Fitting a nanobody to a DUF1840 protein

How does a binder grip a surface where acidic, basic and greasy side chains lie side by side? Charges need partners when they leave water, while nonpolar groups need a close fit. That is the problem posed by this patch of strands and loops on a DUF1840 domain-containing protein from Pseudomonadota. All structures and outcomes here are model predictions, untested by experiment.

The target sequence: MLVRFDSKVGAFSMFEKDARTMIKLMGHSDTIPGAILGADVEKTLQTFQTSLNEVAKQETQDRSTKSDDEEAEESVSVNRRAYPMLELLKKAAKHTETVMWDFDEKLV

The starting nanobody: EVQLVESGGGLVQAGESLRLSCAASGSISDFFSMGWYRQPPGKQREGVAAIYLSGSKKYAESVKGRFAISKANAKNTVYLQMNSLRPEDTAVYYCKVRELTHDYWGQGTQVTVSS

A model of the two together, with the target as the first chain:
């Protein structure tokens, strides 16, 4: 199922599995629906950035015990998937705008 | 806590237009999405149009180019402009508002399009 992240400054959607990963990286319980109030977005952005950095550091440390192909593929995939969320949080923080998420509308 | 009242339905000829209105008891700028669903006779309820917090709009393929959704925050109202109506657009039309914890539905307004 698709999850939509929406704010007055922009929106994007992603599959539920990836969305739950993004929500956890923001430091939020992975509940759907959910929201980050405009006043809290700057702190959430900082948490999200720190979480991405920690994922990269942990994978670098683990690489000495795992196949490089597997670890490199996973790291690039997570950072690539995170880019729309990072951009939305930056815009929302700049304008102090609430970010909300829920399963997207099903229209026929 | 949020109450929705639809209006603007009726009986029209094919090719004519109608505008549906949905008045909400709360501020519509605070909702995740607002939209319109319809239930044709003997069929399941289906999504027609949605407008999001960002102002982005989404339409069912069957109504693209004919229907337009909009909102007026100052009046707590969401609209559905329905142009070039067809008999297959005949349905009860429901307003839906999605809040974080709840979905709210109107009671519905009948739209009947005769050929």
């Amino acid at each position: 199922m698709l999850v939509r992240f929406d704010s007055k400054v922009g929106a994007f959607s992603m599959f539920e599995k990836d969305a739950r990963t993004m929500i956890k990286l923001m430091g939020h319980s992975d509940t759907i629906p959910g929201a980050i109030l405009g006043a809290d977005v700057e702190k959430t952005l900082q948490t999200f950035q720190t979480s991405l950095n920690e994922v990269a550091k942990q994978e670098t440390q683990d690489r000495s015990t795992k196949s490089d192909d597997e670890e490199a593929e996973e790291s690039v995939s997570v950072n690539r998937r995170a880019y729309p969320m990072l951009e939305l949080l930056k815009k929302a923080a700049k304008h102090t705008e609430t970010v909300m998420w829920d399963f997207d509308e099903k229209l026929v | 806590e949020v109450q929705l009242v639809e209006s603007g339905g009726g009986l029209v000829q094919a090719g004519e237009s109608l505008r549906l209105s949905c008045a909400a008891s709360g501020s519509i700028s605070d909702f995740f999405s607002m939209g319109w669903y319809r239930q044709p006779p003997g069929k399941q309820r289906e999504g027609v149009a949605a407008i999001y917090l960002s102002g982005s709009k989404k339409y069912a393929e069957s109504v693209k180019g004919r229907f337009a959704i909009s909102k007026a925050n100052a009046k707590n109202t969401v609209y559905l402009q329905m142009n070039s109506l067809r008999p297959e657009d005949t349905a009860v039309y429901y307003c839906k508002v999605r809040e974080l914890t709840h979905d709210y539905w109107g009671q519905g307004t009948q739209v009947t399009v005769s050929s």

Numbering runs sequentially along each chain, with no antibody scheme. Every mutation is in the binder, and each mutant is compared with the incumbent, the best design so far.

Initially, the binder's CDR1 loop sets F32 against target R4, M100, W101 and D102. CDR2 runs beside target D6 to K8 and reaches D104 and E105. In CDR3, binder R98 pairs with target D102 and E105, while framework residues meet the target's tail at V108.

What happens with F32→M + Y52→V, in CDR1 and CDR2? Predicted binding is much weaker. Binder F32 had covered the target's strands, while Y52 touched target R4, D6 and E105 and hydrogen-bonded to D104. The mutant has no reliable docking arrangement. Losing both rings may remove too much surface, but their roles cannot be separated.

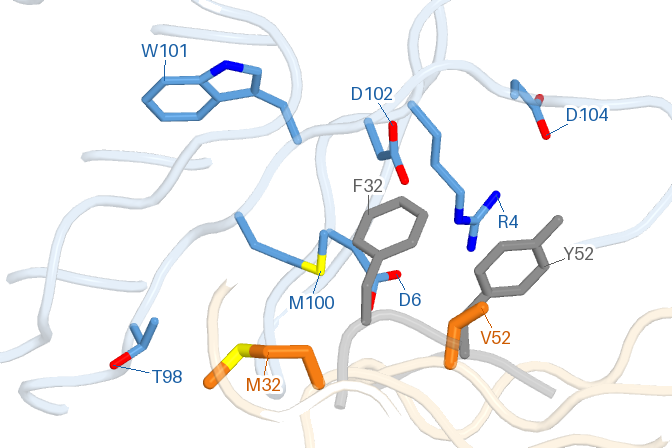
F32→M + Y52→V near target R4, D6, M100 and W101, with old side chains gray, new ones orange and target residues blue. Only one of the repeated predictions is pictured each time, with dashes for its possible hydrogen bonds; the text goes by what most predictions agree on, which may be fewer bonds.

What about A50→L in CDR2? It is expected to enhance affinity, and this mutant becomes the incumbent. Alanine reached only target E105; leucine also meets L107, plausibly filling space beside the nonpolar tail. Binder D30 gains a salt bridge to target K8, although binder Y52 loses touch with target E105.

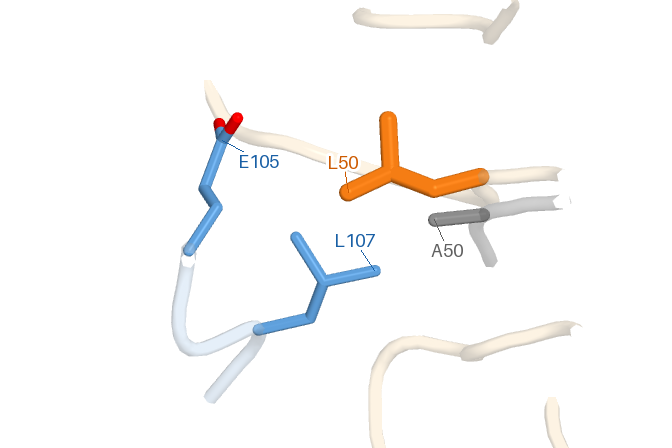
A50→L beside target E105 and L107.

How does D30→E in CDR1 fare when combined with L50→A? Predicted binding is weaker. Binder E30 keeps the salt bridge to target K8 and adds a hydrogen bond to target T98, but alanine gives up target L107. Undoing the leucine may explain the result, so glutamate itself remains unjudged.

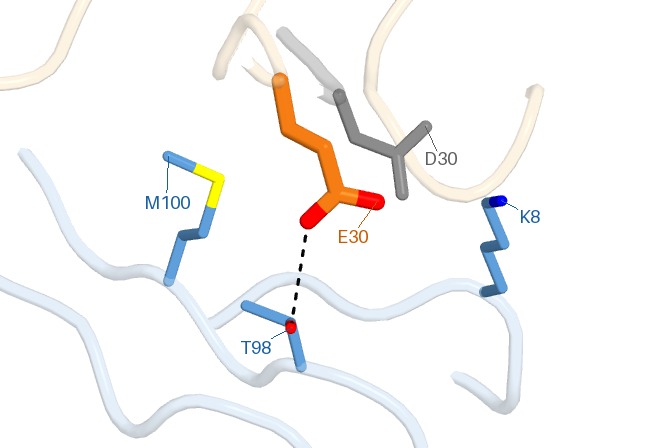
D30→E near target K8, T98 and M100.

What does L53→M + T101→R do across CDR2 and CDR3? The pair is predicted to be tolerated, with no real gain, and the incumbent stays. Methionine trades contact with target K8 for target M100 and a backbone hydrogen bond to D6. Binder T101 only grazed target P33, and arginine finds no lasting partner. Binder D30 loses its salt bridge, so gains and losses may cancel.

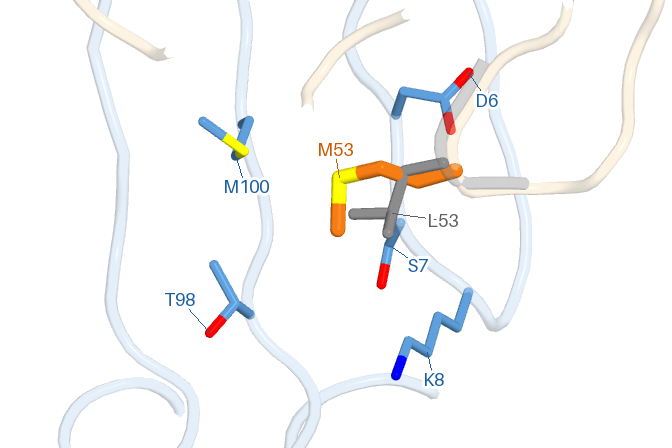
L53→M among target D6, S7, K8 and M100.

Where does D30→W + Y52→Q lead? It is expected to reduce affinity sharply. Tryptophan exchanges the salt bridge with target K8 for contact with target L37, T98 and M100. Glutamine stays against target R4, as tyrosine did, and hydrogen-bonds to it. Meanwhile, binder F32 loses target R4 and D6. The new contacts apparently fail to repay the old ones.

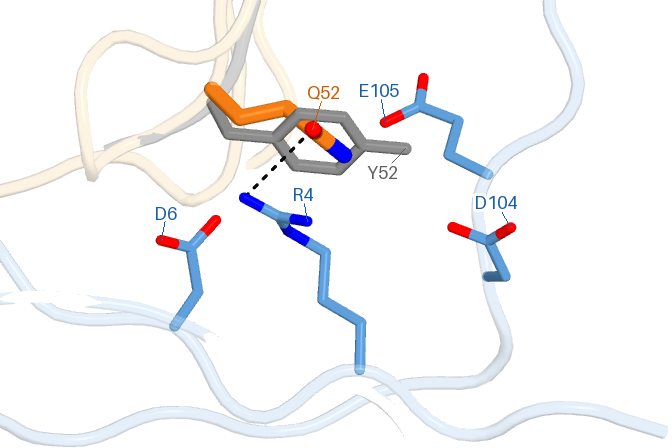
Y52→Q near target R4 and D6, in the mutant that also carries D30→W.

And Y52→Q by itself? Predicted binding is weaker. The hydrogen bond to target R4 appears again, but binder F32 again loses target R4 and D6, and binder Y37 loses its hydrogen bond to target E105. Tyrosine may help seat its neighbours. The milder decline suggests that D30→W added a cost in the previous mutant.

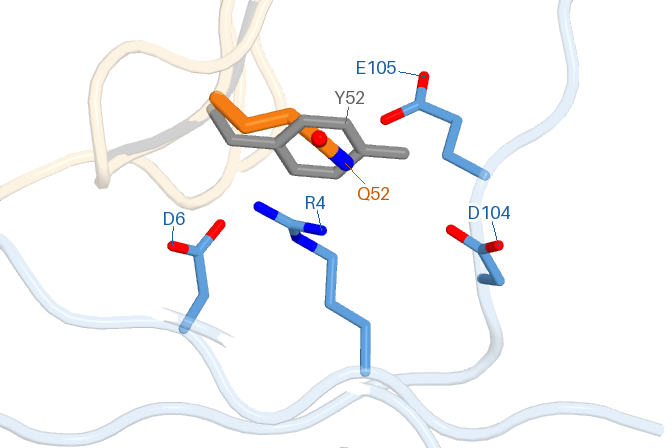
Y52→Q with target R4, D6, D104 and E105.

What follows from L50→G? The mutation is predicted to be damaging. Leucine lay against target E105 and L107, whereas glycine merely brushes V108. Framework Y37 picks up target V108, but binder E61 loses its backbone hydrogen bond to that residue. The tail seems to settle differently without a side chain to lean on.

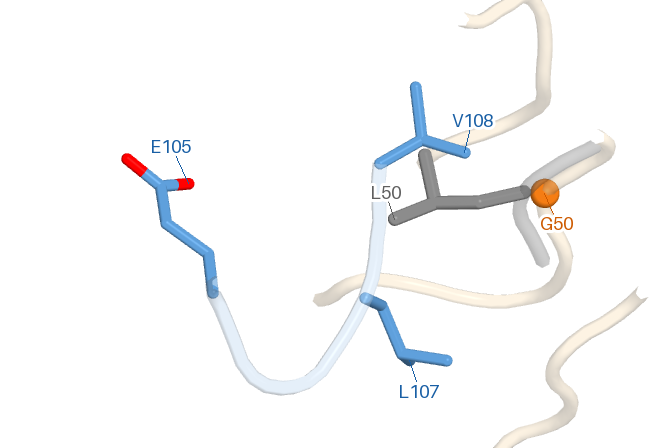
L50→G near target E105, L107 and V108.

How does the interface take Y52→L? Predicted binding is far weaker. Leucine still touches target R4, though binder E61 lets go of target V108. The contacts hardly explain so large a decline; perhaps a branched side chain cannot offer arginine the flat face that a ring does.

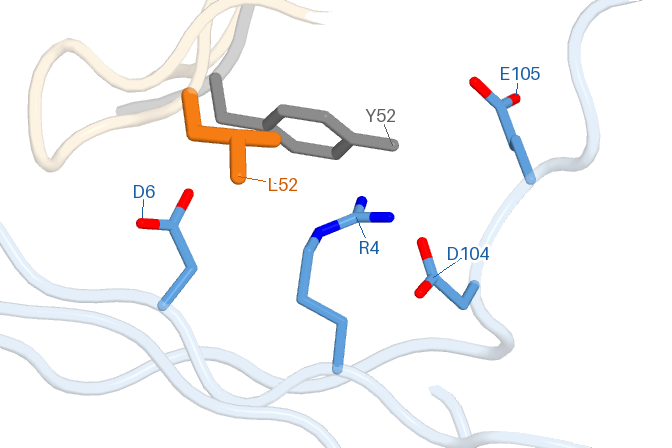
Y52→L with target R4, D6, D104 and E105.

What comes of Y52→F + R98→G, in CDR2 and CDR3? The combination is predicted to be severely damaging, and no dependable bound structure emerges. It removes the hydroxyl from the ring beside target R4, along with the arginine that bridged to target D102 and E105. Lost charge pairing is a plausible cause, but neither mutation is isolated.

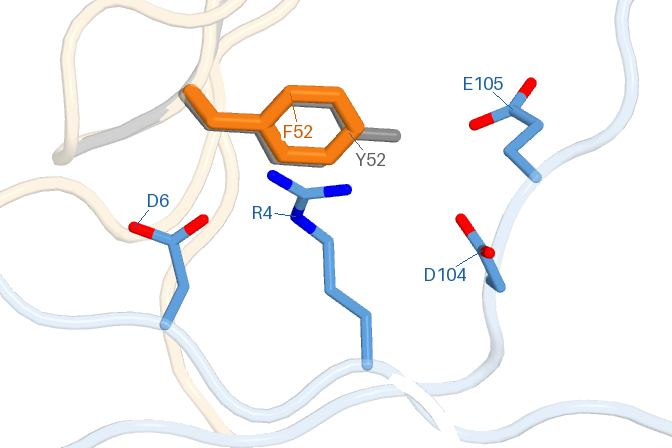
Y52→F near target R4 and D6, with the mutant superimposed on the incumbent's pose.

What is the effect of Y52→Q + S54→N, both in CDR2? Affinity is expected to fall steeply. Glutamine again hydrogen-bonds to target R4. Asparagine keeps serine's backbone bond to target D6 and reaches R4 and A11, but loses the side-chain bond to D6. Binder D30 also parts from target K8. Since Y52→Q alone costs less, the small hydroxyl probably suits this spot better, at least alongside glutamine.

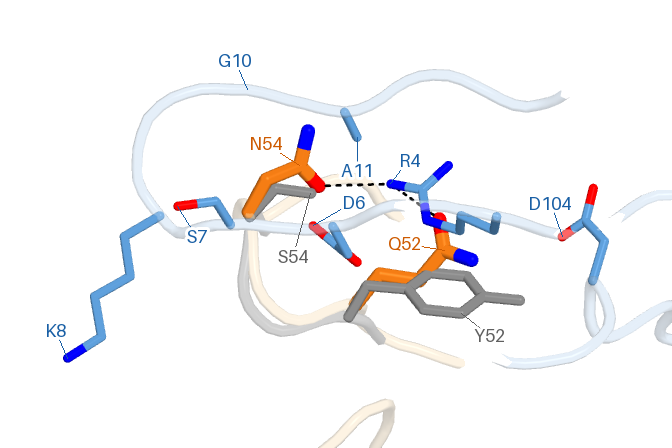
Y52→Q + S54→N near target R4, D6 and A11.

What does L100→V do in CDR3? Predicted binding is stronger, making this the new incumbent. Leucine touched target A35; valine instead rests against target G34 and M100. Binder R98 also gains a hydrogen bond to the backbone of target F103. The shorter side chain may let the loop sit more snugly while staying nonpolar.

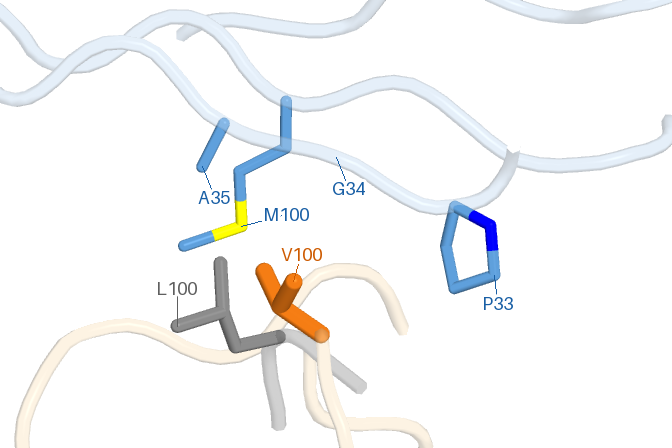
Binder L100→V beside target P33, G34, A35 and M100.

How does L50→S compare? It is expected to reduce affinity. Serine hydrogen-bonds to target E105 but gives up leucine's contact with L107, and binder E61 loses its bond to target V108. Taken with alanine and glycine, this suggests that nonpolar bulk matters more here than an extra polar link.

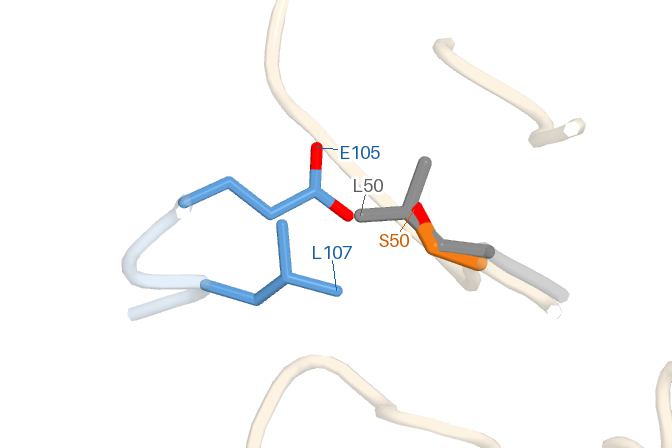
L50→S beside target E105 and L107.

What happens under L53→F + R98→N? Predicted binding is weaker. Phenylalanine adds target T98 to leucine's contacts but loses the backbone hydrogen bond to target D6. Asparagine hydrogen-bonds to target D102, where arginine had salt bridges to D102 and E105. Binder K96 now pairs with target E105, apparently without making up the difference. Either mutation could be responsible.

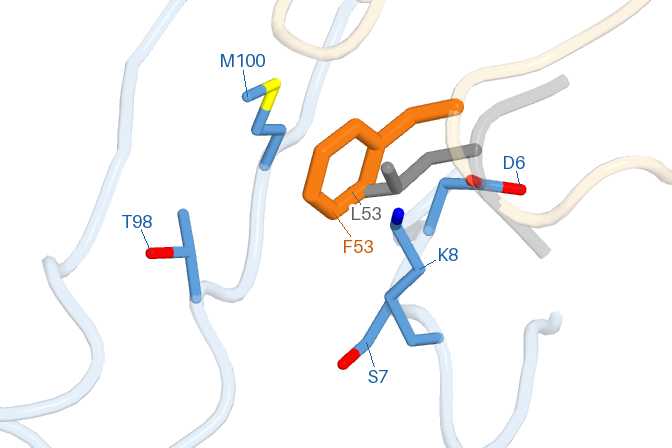
L53→F among target D6, S7, K8, T98 and M100.

What about F32→M + V100→D, in CDR1 and CDR3? Together they are predicted to be highly damaging. Methionine keeps most of the ring's partners but loses target R4. Aspartate only skims target G34 and M100, where valine made firm contact. A charge is probably unwelcome on this nonpolar patch, though the lost ring may also contribute.

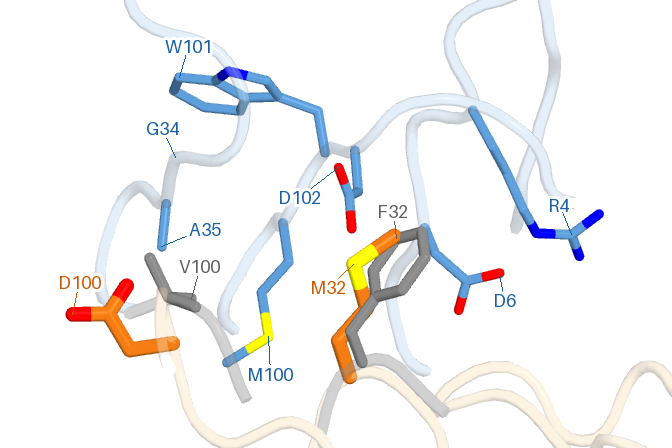
F32→M + V100→D near target R4, G34, M100 and W101.

How do two tyrosines, F31→Y + S54→Y, fare in CDR1 and CDR2? Predicted binding is much weaker, with no trustworthy pose to inspect. Binder F31 had scarcely met target M100, while S54 bonded to target D6 through both backbone and side chain. Crowding at position 54 would fit the asparagine result, but remains an inference from paired mutations.

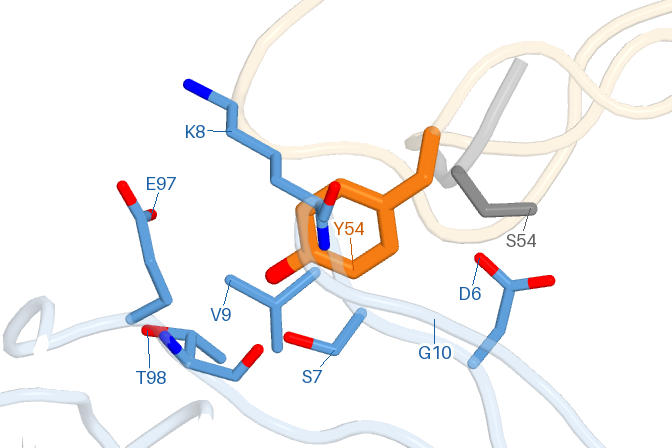
S54→Y near target D6, S7, K8 and G10, with the mutant superimposed on the incumbent's pose.

What results from F32→R + K58→F, again in CDR1 and CDR2? A large reduction in affinity is expected. Arginine gains a salt bridge to target E105 but abandons target R4, D6 and W101. Replacing binder K58 removes a positive charge near target R4, yet also sacrifices a salt bridge to D104 and a hydrogen bond to the E105 backbone. The new phenylalanine makes little contact. Both swaps may put the chemistry out of place.

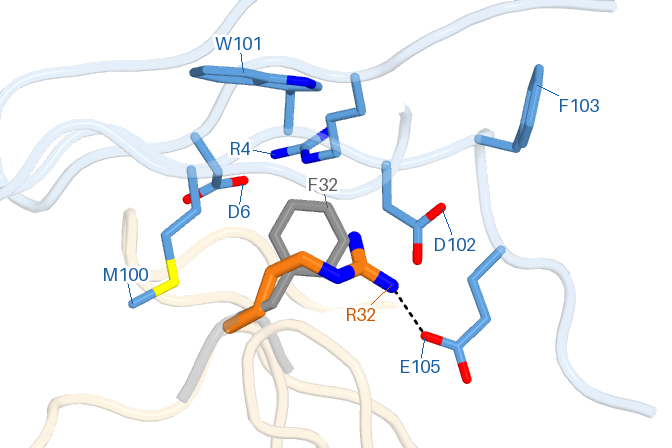
F32→R among target R4, D6, M100, W101, D102 and E105.

What do two lysines in CDR3, R98→K + H102→K, bring? They are predicted to be advantageous, and the incumbent takes both. Binder K98 keeps the salt bridge to target D102 but loses arginine's links to target E105 and F103. Neither histidine nor lysine at binder position 102 holds a steady contact, while binder V100 gains target A35. The contacts do not explain the improvement well. Extra positive charge near an acidic stretch might help, but neither mutation can claim the credit.

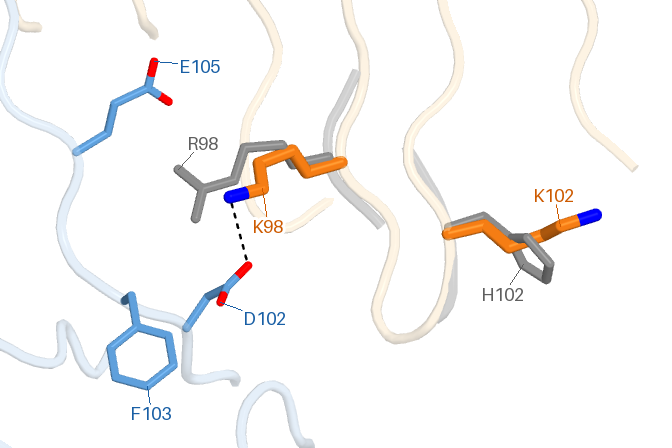
Binder R98→K + H102→K with target D102, F103 and E105.

How does a larger ring, Y52→W, perform? It is expected to reduce affinity. Tryptophan touches target R4 and D6 just as tyrosine does, but binder K58 loses its salt bridge to target D104, and binder Y37 lies less closely against target E105. The added bulk may disturb its neighbours.

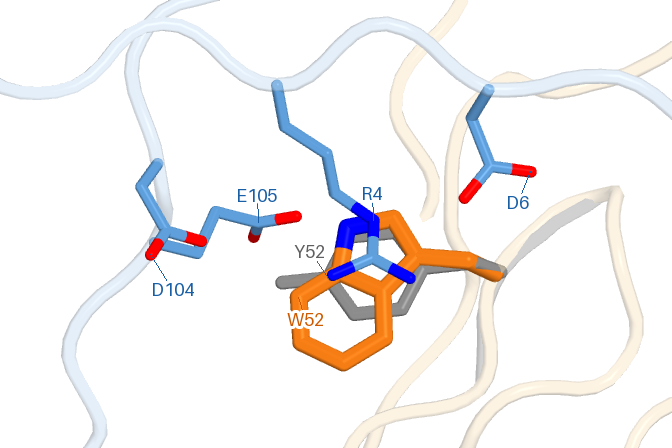
Y52→W with target R4, D6, D104 and E105.

And what if the mutations are Y52→W + L53→M? Predicted binding is again weaker than the incumbent's. Tryptophan retains target R4 and D6, and methionine keeps the backbone bond to D6 but leaves target K8. Binder Y37 loses its hold on target E105. Methionine, tolerated in an earlier pair, does not appear to offset the larger ring.

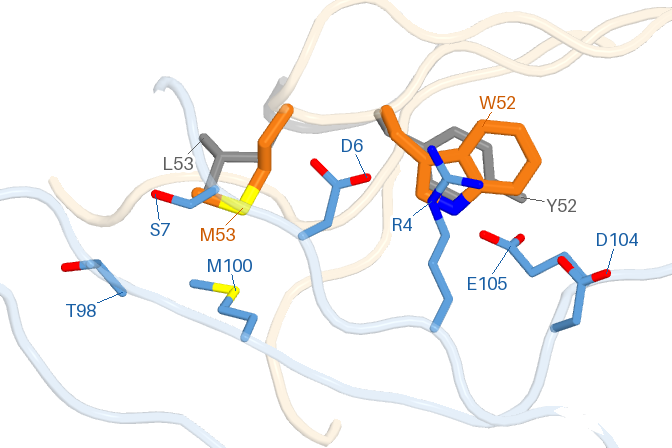
Y52→W + L53→M near target R4, D6, S7 and M100.

The best design overall therefore carries A50→L + R98→K + L100→V + H102→K. Its predicted binding is much stronger than that of the starting nanobody, and its interface is modelled with confidence.

The final sequence: EVQLVESGGGLVQAGESLRLSCAASGSISDFFSMGWYRQPPGKQREGVALIYLSGSKKYAESVKGRFAISKANAKNTVYLQMNSLRPEDTAVYYCKVKEVTKDYWGQGTQVTVSS

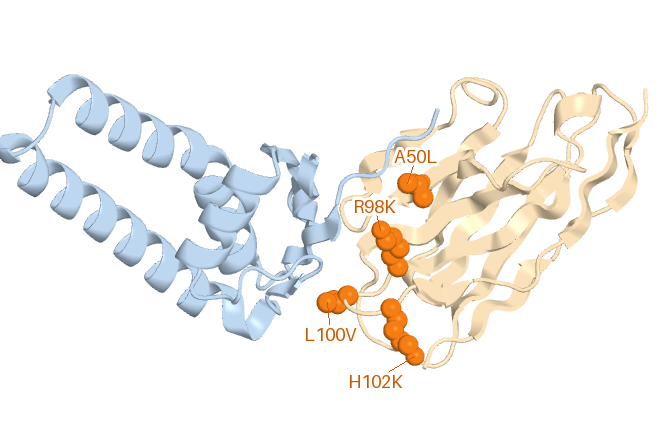
The whole final complex, with the target pale blue, the binder pale orange and side chains that differ from the start as orange spheres.

So what does this target want? The predictions favor nonpolar side chains sized to their places: leucine at binder position 50, against target E105 and L107, and valine at binder position 100, beside target G34 and A35. They favor tyrosine at binder position 52, over target R4 and D6, where glutamine, leucine and tryptophan each fall short. They also support keeping binder F32 across the target's strands and the small S54 beside target D6, although those positions were changed only in pairs. Binder position 53 appears to accept leucine or methionine.

Around these contacts, the favored design matches charges: binder D30 with target K8, binder K58 with target D104, and binder K98 with target D102. Its framework holds the target's tail, with Y37 at target E105 and E61 at target V108. The predictions argue against shrinking binder position 50 and, less directly, against bulk at 54, charge at 32 or 100, and loss of the positive charge at 98. Above all, they caution against trading a well-fitted side chain for one that merely adds a hydrogen bond.